# Minibinder design against an anaerobic ribonucleoside-triphosphate reductase activating protein

The target was the anaerobic ribonucleoside-triphosphate reductase activating protein from Alteromonadales, or possibly one domain of it.

Target sequence: MWWLMRYSEEQIVWQEVPGETSLAYTITGCDIGCKGCHSTHTWPLNSGELLSVEYFKTRLNTYAGFISCVLFLGGEWHLDTLKTYLRIARKQGLNTCLYTGLETPPPALLPYLTYVKTGPWMSSRGGLADRGTNQKFIHVKTGEVQNYKFWS

Starting binder sequence: MISKEELDRLLGEMLSEVLEEIENASPETKRKVYREFRRFAFGAVRNARTVEDVEEAYRRFKRKLEEILNQ

Modelled complex:
């Protein structure tokens, strides 16, 4: 059941998408293209719990009125499923964000994303808080690189 | 020195406690509590350096929560 989207952690986060209160999912099942991800570097094939459409909608309803954003840490390898979840979140008035290790996110997702973090982890360059990073946090509609929001 | 991960976890535990406390509150009361909790949480993200800093800020939030619930 490698085609099913699974997650290892669901968490409310305040730092990963500046200014947003985000319901975040750490998506499992990326064993090749997820180098430098913030998640566990080794994912067994059936790791994590199923993130079904019904369950996802239930969780959005649980946090209705509190969250402003849904964040997916990975999951672009489940392109059609991820697109469906992004569309659901946007229909409920939520912003959306994807953290990907790709330099360029799949174009099919862009209409459904408010923000995207791109770029693989490179230890010599650091993360979004490092001014020398190769990673970019982008407001999709405007194209603005917003890394400065991670600098203290 | 609180890490980003530890701060998110602590805020999550505090949120769970608050959500239980306001489970039966009116929608208007919940909106007020959500606003104050977000203010507390983002304040902690910006300013807190230790667990004690977060706990002190949370106590201030809890006093505001009590005021809201008594309105």
């Amino acid at each position: 059941m490698w085609w099913l989207m699974r997650y290892s952690e669901e968490q409310i986060v305040w730092q990963e998408v500046p200014g947003e209160t985000s319901l975040a999912y750490t998506i499992t099942g990326c064993d090749i293209g997820c180098k430098g991800c913030h998640s566990t570097h080794t994912w067994p094939l059936n790791s994590g719990e199923l993130l079904s459409v019904e369950y996802f909608k239930t969780r959005l309803n649980t946090y209705a009125g509190f969250i402003s954003c849904v964040l997916f840490l990975g999951g672009e390898w489940h392109l059609d499923t991820l697109k469906t979840y992004l569309r659901i979140a946007r229909k409920q008035g939520l912003n959306t964000c994807l953290y990907t290790g790709l330099e360029t996110p799949p174009p099919a997702l862009l209409p459904y994303l408010t923000y995207v973090k791109t770029g693989p982890w490179m230890s010599s360059r650091g993360g979004l808080a490092d001014r020398g990073t190769n990673q970019k946090f982008i407001h999709v509609k405007t194209g603005e690189v917003q890394n400065y929001k991670f600098w203290s | 020195m609180i890490s980003k991960e530890e701060l998110d976890r602590l805020l999550g535990e505090m949120l769970s406690e608050v959500l239980e406390e306001i489970e039966n509150a009116s929608p208007e009361t919940k909106r007020k509590v959500y606003r104050e909790f977000r203010r507390f949480a983002f304040g902690a993200v910006r300013n807190a350096r230790t667990v004690e800093d977060v706990e002190e800020a949370y106590r201030r939030f809890k006093r505001k929560l009590e005021e809201i619930l008594n309105q």

All structures and effects on binding described here were computed, not measured.

## Helix contacts around target W14 and F66

The first round made two mutations in the binder's first helix, G to V at position 12 and L to Y at position 15, and computed binding went down. The valine rested against target W14, which the glycine had only grazed. The tyrosine kept the leucine's contact with target F66 but exchanged target I12 for Y63, while binder R38 stopped packing against F66. Added bulk may have shifted the helix, though neither mutation could be blamed alone. The starting design remained the incumbent, the best design so far.

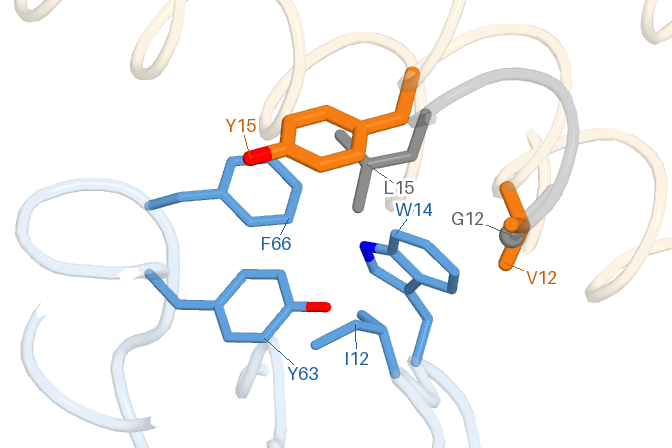
L to Y at position 15 and G to V at position 12, with old side chains in gray, new ones in orange, and target I12, W14, Y63 and F66 in blue. Here and below, any dashes link polar atoms that lie close in one sampled model; a bond that most other predictions lack is treated as absent in the text.

Round 2 tried Y to W at position 34, in the second helix, and computed binding was essentially unchanged. Tryptophan lay against target G65 and F66 just as tyrosine had. This loop apparently accommodated a larger ring without rewarding it, and the mutation was not kept.

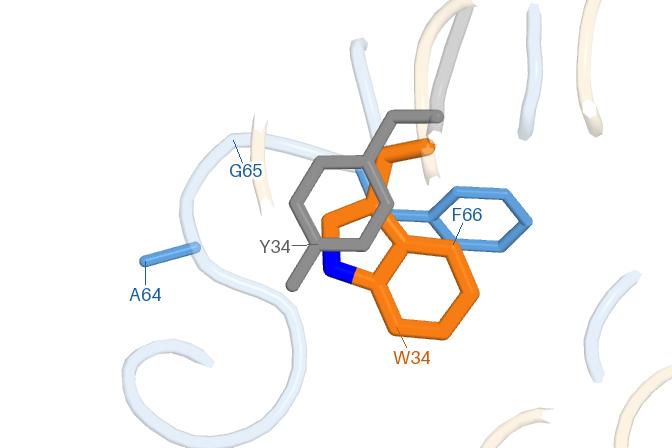
Y to W at position 34, beside target A64, G65 and F66.

In round 3, Y to F at position 34 was disfavored by the calculation. Phenylalanine, which lacks only the tyrosine hydroxyl, still met target F66 but no longer reached G65. Since both tyrosine and tryptophan had covered G65, contact with that part of the loop may have mattered. The incumbent kept Y34.

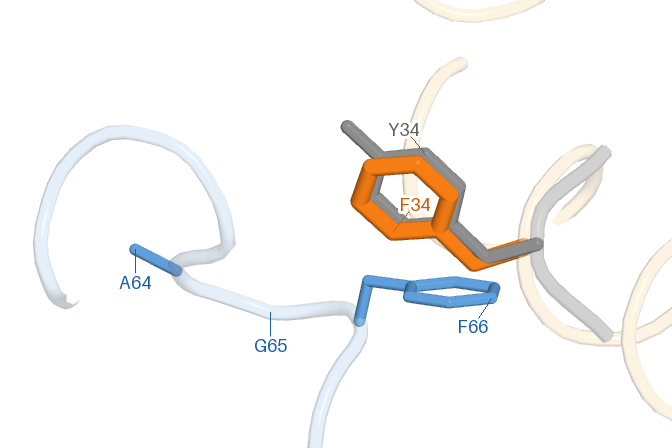
Y to F at position 34, with target A64, G65 and F66.

L to F at position 11, in round 4, left the binder about as likely to bind, by the model. Either side chain sat against target W14 from the first helix. An aromatic ring seemed to add nothing to the hydrophobic contact that leucine already supplied, so leucine stayed.

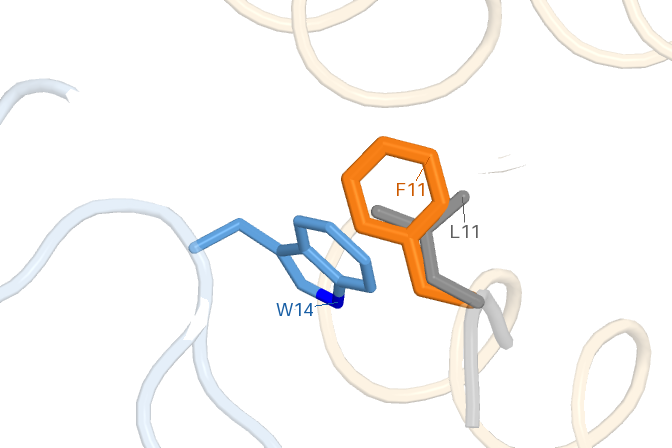
L to F at position 11, next to target W14.

Round 5 changed R to Y at position 38, and computed binding fell sharply. In the incumbent, this second-helix arginine lay against target F66 and hydrogen-bonded to its backbone. With tyrosine, the binder could not be placed reliably, leaving no new contacts to interpret. A rigid ring may have fitted poorly where a flexible, charged chain had been. The mutation was discarded.

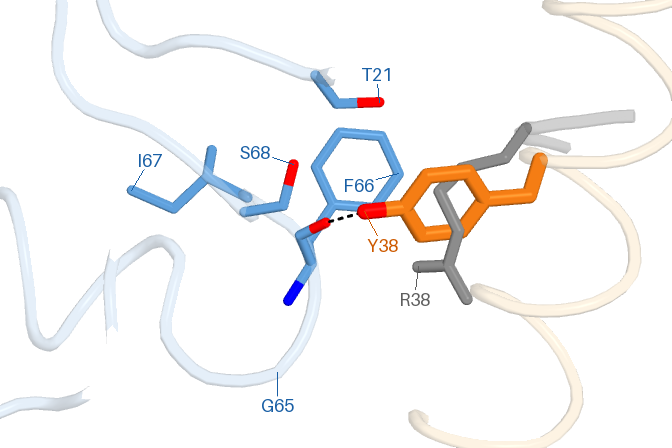
R to Y at position 38, with target T21, G65, F66, I67 and S68.

Round 6 combined L to Y at position 11 with F to Y at position 37, a pair computed to be unfavorable. Both positions kept their partners: target W14 for position 11, and target W14 and F66 for position 37 on the second helix. Elsewhere, binder D8 lost its hydrogen bond to target Q15. That loss, or the cost of putting hydroxyls in a hydrophobic patch, could explain the decline. Neither tyrosine was tested alone or carried forward.

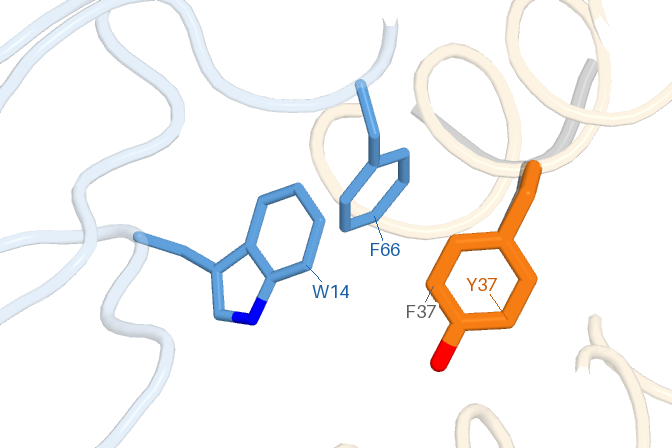
F to Y at position 37, with target W14 and F66.

## The start of the first helix and target Q15

After round 7, which made K to Q at position 4 and L to I at position 7, the binder was less likely to bind, by the model. Binder K4 had packed against target Q15 and made a backbone hydrogen bond to it; glutamine still packed and bonded there, though no longer through the backbone. Isoleucine gave up the leucine's faint contact with Q15. Its branching close to the backbone might also have suited the helix less well, but the two mutations could not be separated. Both were dropped.

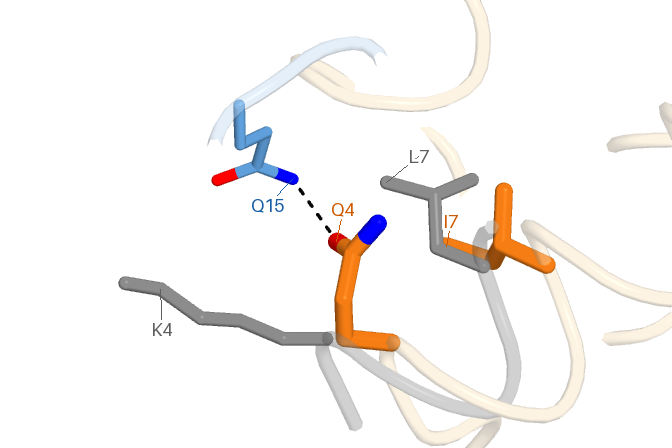
K to Q at position 4 and L to I at position 7, near target Q15.

The calculation was largely indifferent to round 8, R to M at position 9. Arginine had only brushed target Q11, and methionine found no lasting partner. The position appeared to lie outside the working interface, and the incumbent stood.

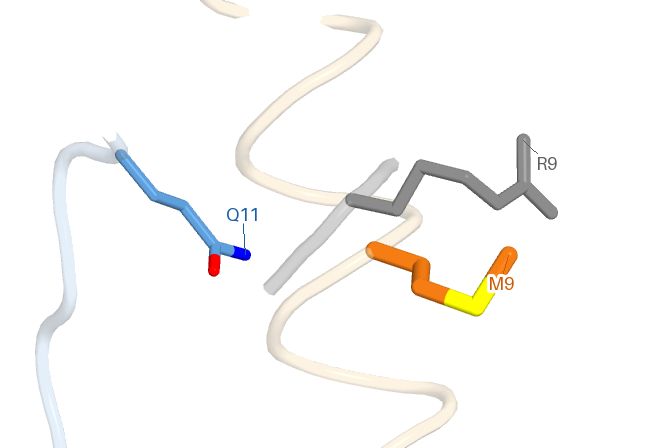
R to M at position 9, near target Q11.

Computed binding went down in round 9, with D to M at position 8. The aspartate had hydrogen-bonded to target Q15 while sitting near the like charge of target E16. Methionine removed both the bond and the possible repulsion, and leaned on target W14. Binder L19 and V45 gained packing with target Y63 and W14, respectively, but binder K4 lost its packing with Q15, and binder F42 came away from target G19 and E20. The new hydrophobic contacts apparently did not repay these losses, so D8 was retained.

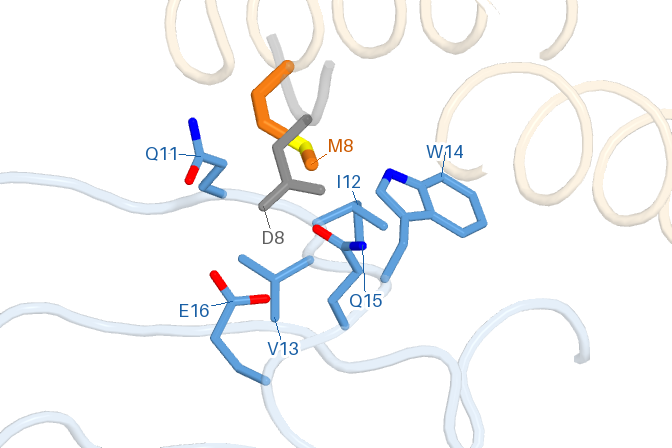
D to M at position 8, with target Q11, I12, V13, W14, Q15 and E16.

Round 10, K to N at position 4, was computed to be roughly neutral. Asparagine preserved both the backbone hydrogen bond and the packing with target Q15, suggesting that the lysine's length and positive charge mattered little here. The incumbent kept K4.

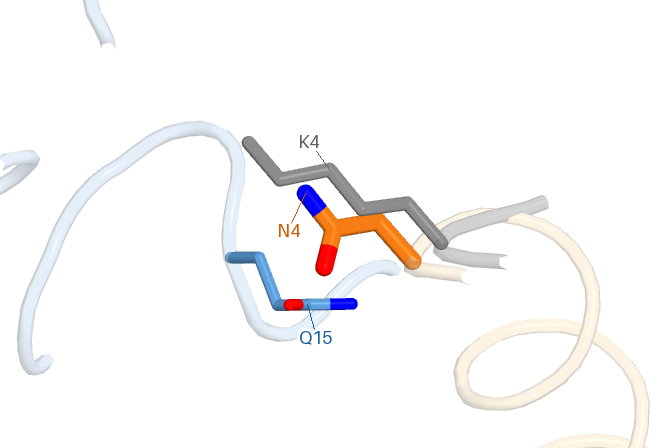
K to N at position 4, beside target Q15.

D to W at position 8, in round 11, was strongly disfavored by the calculation and was rejected. The aspartate that had bonded to target Q15 was gone, and no trustworthy bound arrangement emerged. Together with the methionine result, this suggested that the site suited a short polar side chain better than a bulky hydrophobic one, even with target E16 nearby.

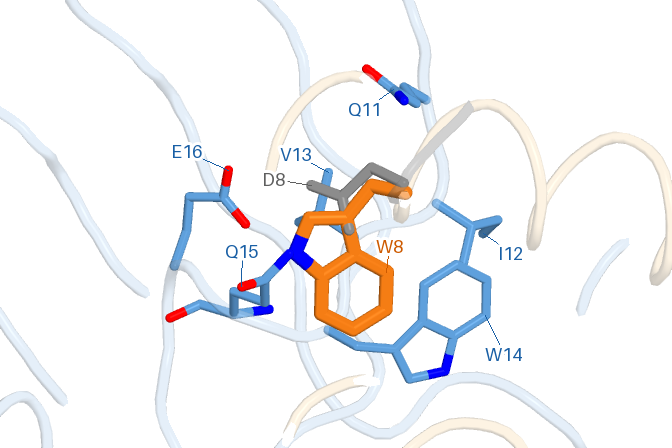
D to W at position 8, laid onto the earlier design's pose, with target Q11, I12, V13, W14, Q15 and E16.

## The first helix along target E9, W14 and Y63

Round 12 paired E to R at position 5 with L to I at position 19, and computed binding went up. The glutamate had had no stable partner, whereas arginine formed a salt bridge with target E9. Isoleucine settled against target Y63, which leucine had scarcely reached. Binder D8 also gained packing with target W14, while binder R38 lost its hydrogen bond to the target F66 backbone. Charge pairing and closer hydrophobic packing could each have helped, and this round did not distinguish them. The double mutant became the incumbent.

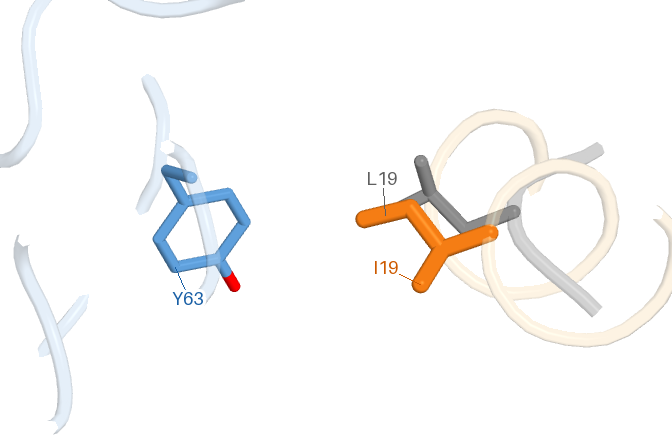
L to I at position 19, beside target Y63.

In round 13, G to A at position 12 was favored by the calculation. The added methyl group turned a glancing contact with target W14 into packing. Binder V18 also came against target F66, and binder Y34 gained a hydrogen bond to the backbone of target A64. Alanine probably filled a small gap while steadying the helix, which glycine does poorly. Valine had also reached W14 in round 1, but the accompanying mutation obscured its effect. A12 joined R5 and I19 in the incumbent.

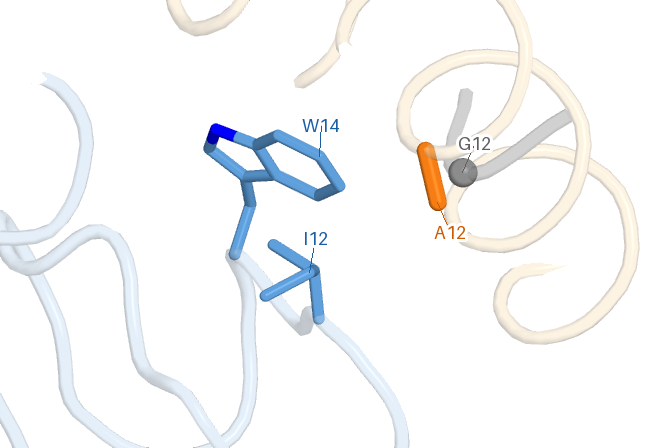
G to A at position 12, with target I12 and W14.

Round 14, I to L at position 19, restored the starting residue and was computed to be unfavorable. The incumbent's isoleucine engaged target Y63 and F66; leucine only skimmed Y63. Binder F37 regained contact with target W14, and binder R38 with F66, but binder R5 lost its salt bridge, and binder D8 lost its packing with target V13 and its bond to the W14 backbone. This single mutation showed that I19 contributed in this background, perhaps because its branching seated the whole first helix differently. Isoleucine stayed.

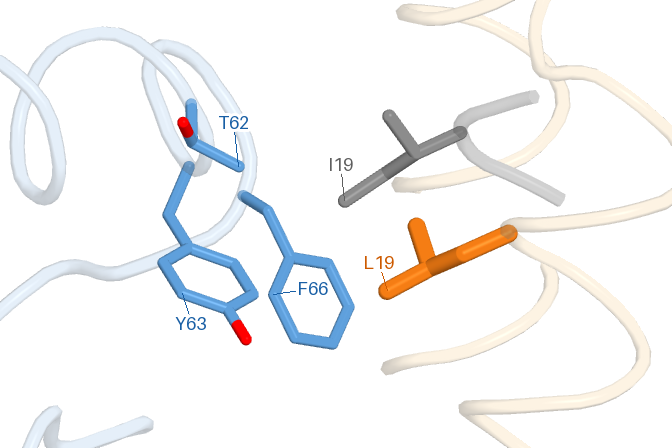
I to L at position 19, with target T62, Y63 and F66.

With L to H at position 15, in round 15, the binder became far less likely to bind, by the model. Leucine had nestled among target I12, W14, Y63 and F66. Histidine kept all but F66, while binder R5 lost its salt bridge and binder D8 its packing with target V13 and W14. A flat, polar ring probably suited this hydrophobic hollow poorly, a reading also consistent with the tyrosine in round 1. The incumbent retained L15.

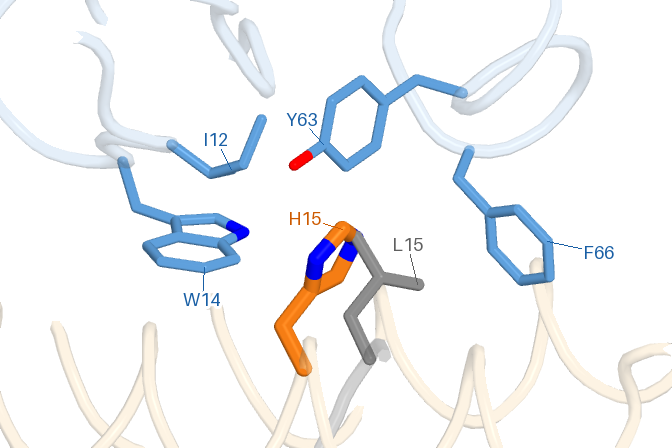
L to H at position 15, among target I12, W14, Y63 and F66.

## The second helix against the target loops

Round 16 introduced A to Y at position 41, and computed binding dropped steeply. The alanine had sat directly against target W14, and the tyrosine variant yielded no dependable placement on the target. Most likely the second helix passed too close to W14 to leave room for a large ring. Alanine was kept.

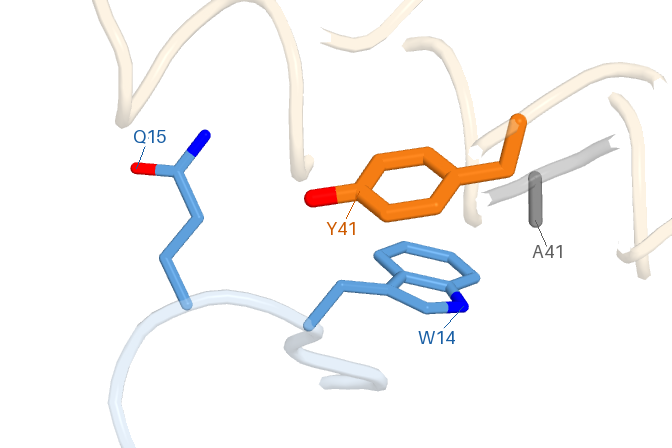
A to Y at position 41, with target W14 and Q15.

Round 17 introduced Y to I at position 34, and computed binding rose steeply. Tyrosine had packed against target A64, G65 and F66 and hydrogen-bonded to the A64 backbone. Isoleucine kept only the G65 and F66 packing, so these contacts did not explain the gain. A compact aliphatic side chain may have fitted the loop more comfortably than a ring, while preserving the G65 contact that phenylalanine had lost. The mutation was carried forward.

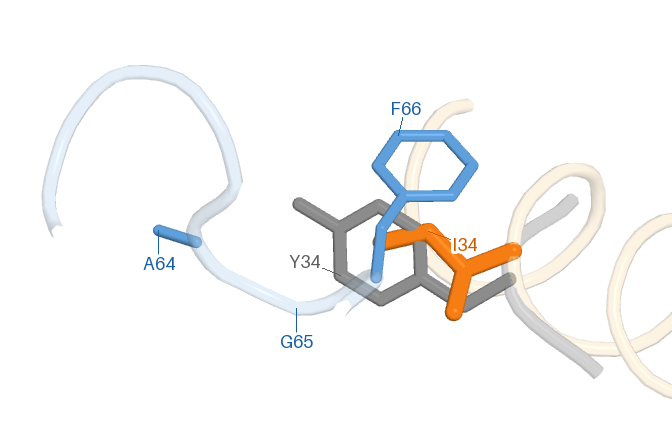
Y to I at position 34, beside target A64, G65 and F66.

## The interface as a whole

The design from round 17 was the best overall. It carried E to R at position 5, G to A at position 12, L to I at position 19 and Y to I at position 34. The calculation strongly favored it over the starting design, and its interface was predicted with confidence.

Final binder sequence: MISKRELDRLLAEMLSEVIEEIENASPETKRKVIREFRRFAFGAVRNARTVEDVEEAYRRFKRKLEEILNQ

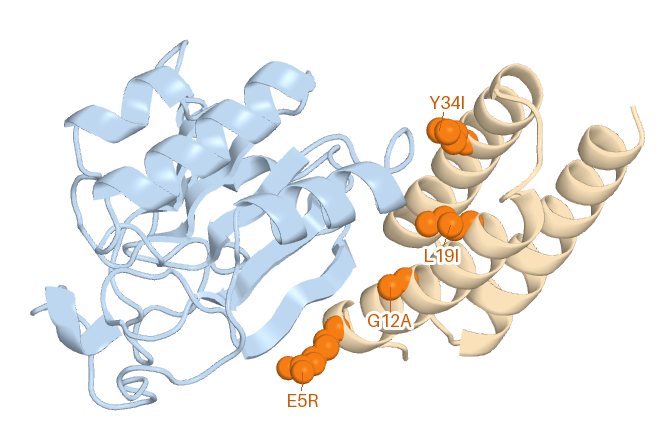
The whole final complex, with the target in pale blue, the binder in pale orange and the side chains that differ from the start as orange spheres.

The predictions favored a closely fitted hydrophobic surface over target W14, Y63 and F66. Binder L15 bridged these residues and target I12. Binder I19 covered Y63 and F66 and was preferred to leucine, while isoleucine was the most favorable residue tried at position 34, against target G65 and F66. Beside W14, alanine suited binder positions 12 and 41, and position 11 accepted leucine or phenylalanine. Binder V18, I22 and F37 added packing at F66, and binder F42 and V45 at W14, though none of these was mutated alone.

Around that core, the predictions favored keeping the short, polar binder D8, which bonded to target Q15 and the W14 backbone, and binder R38, which ended up bonded to the backbone of target G19. Position 4 accepted lysine or asparagine. Binder R5 paired with target E9, although its own contribution was never isolated.

The calculation most strongly disfavored large aromatic replacements at binder positions 8, 38 and 41, and histidine at 15. Methionine at 8, phenylalanine at 34 and paired tyrosines at 11 and 37 were also unfavorable. No mutation to an aromatic residue improved computed binding: the predictions favored meeting this target's rings with compact aliphatic side chains while preserving the polar contacts at the rim.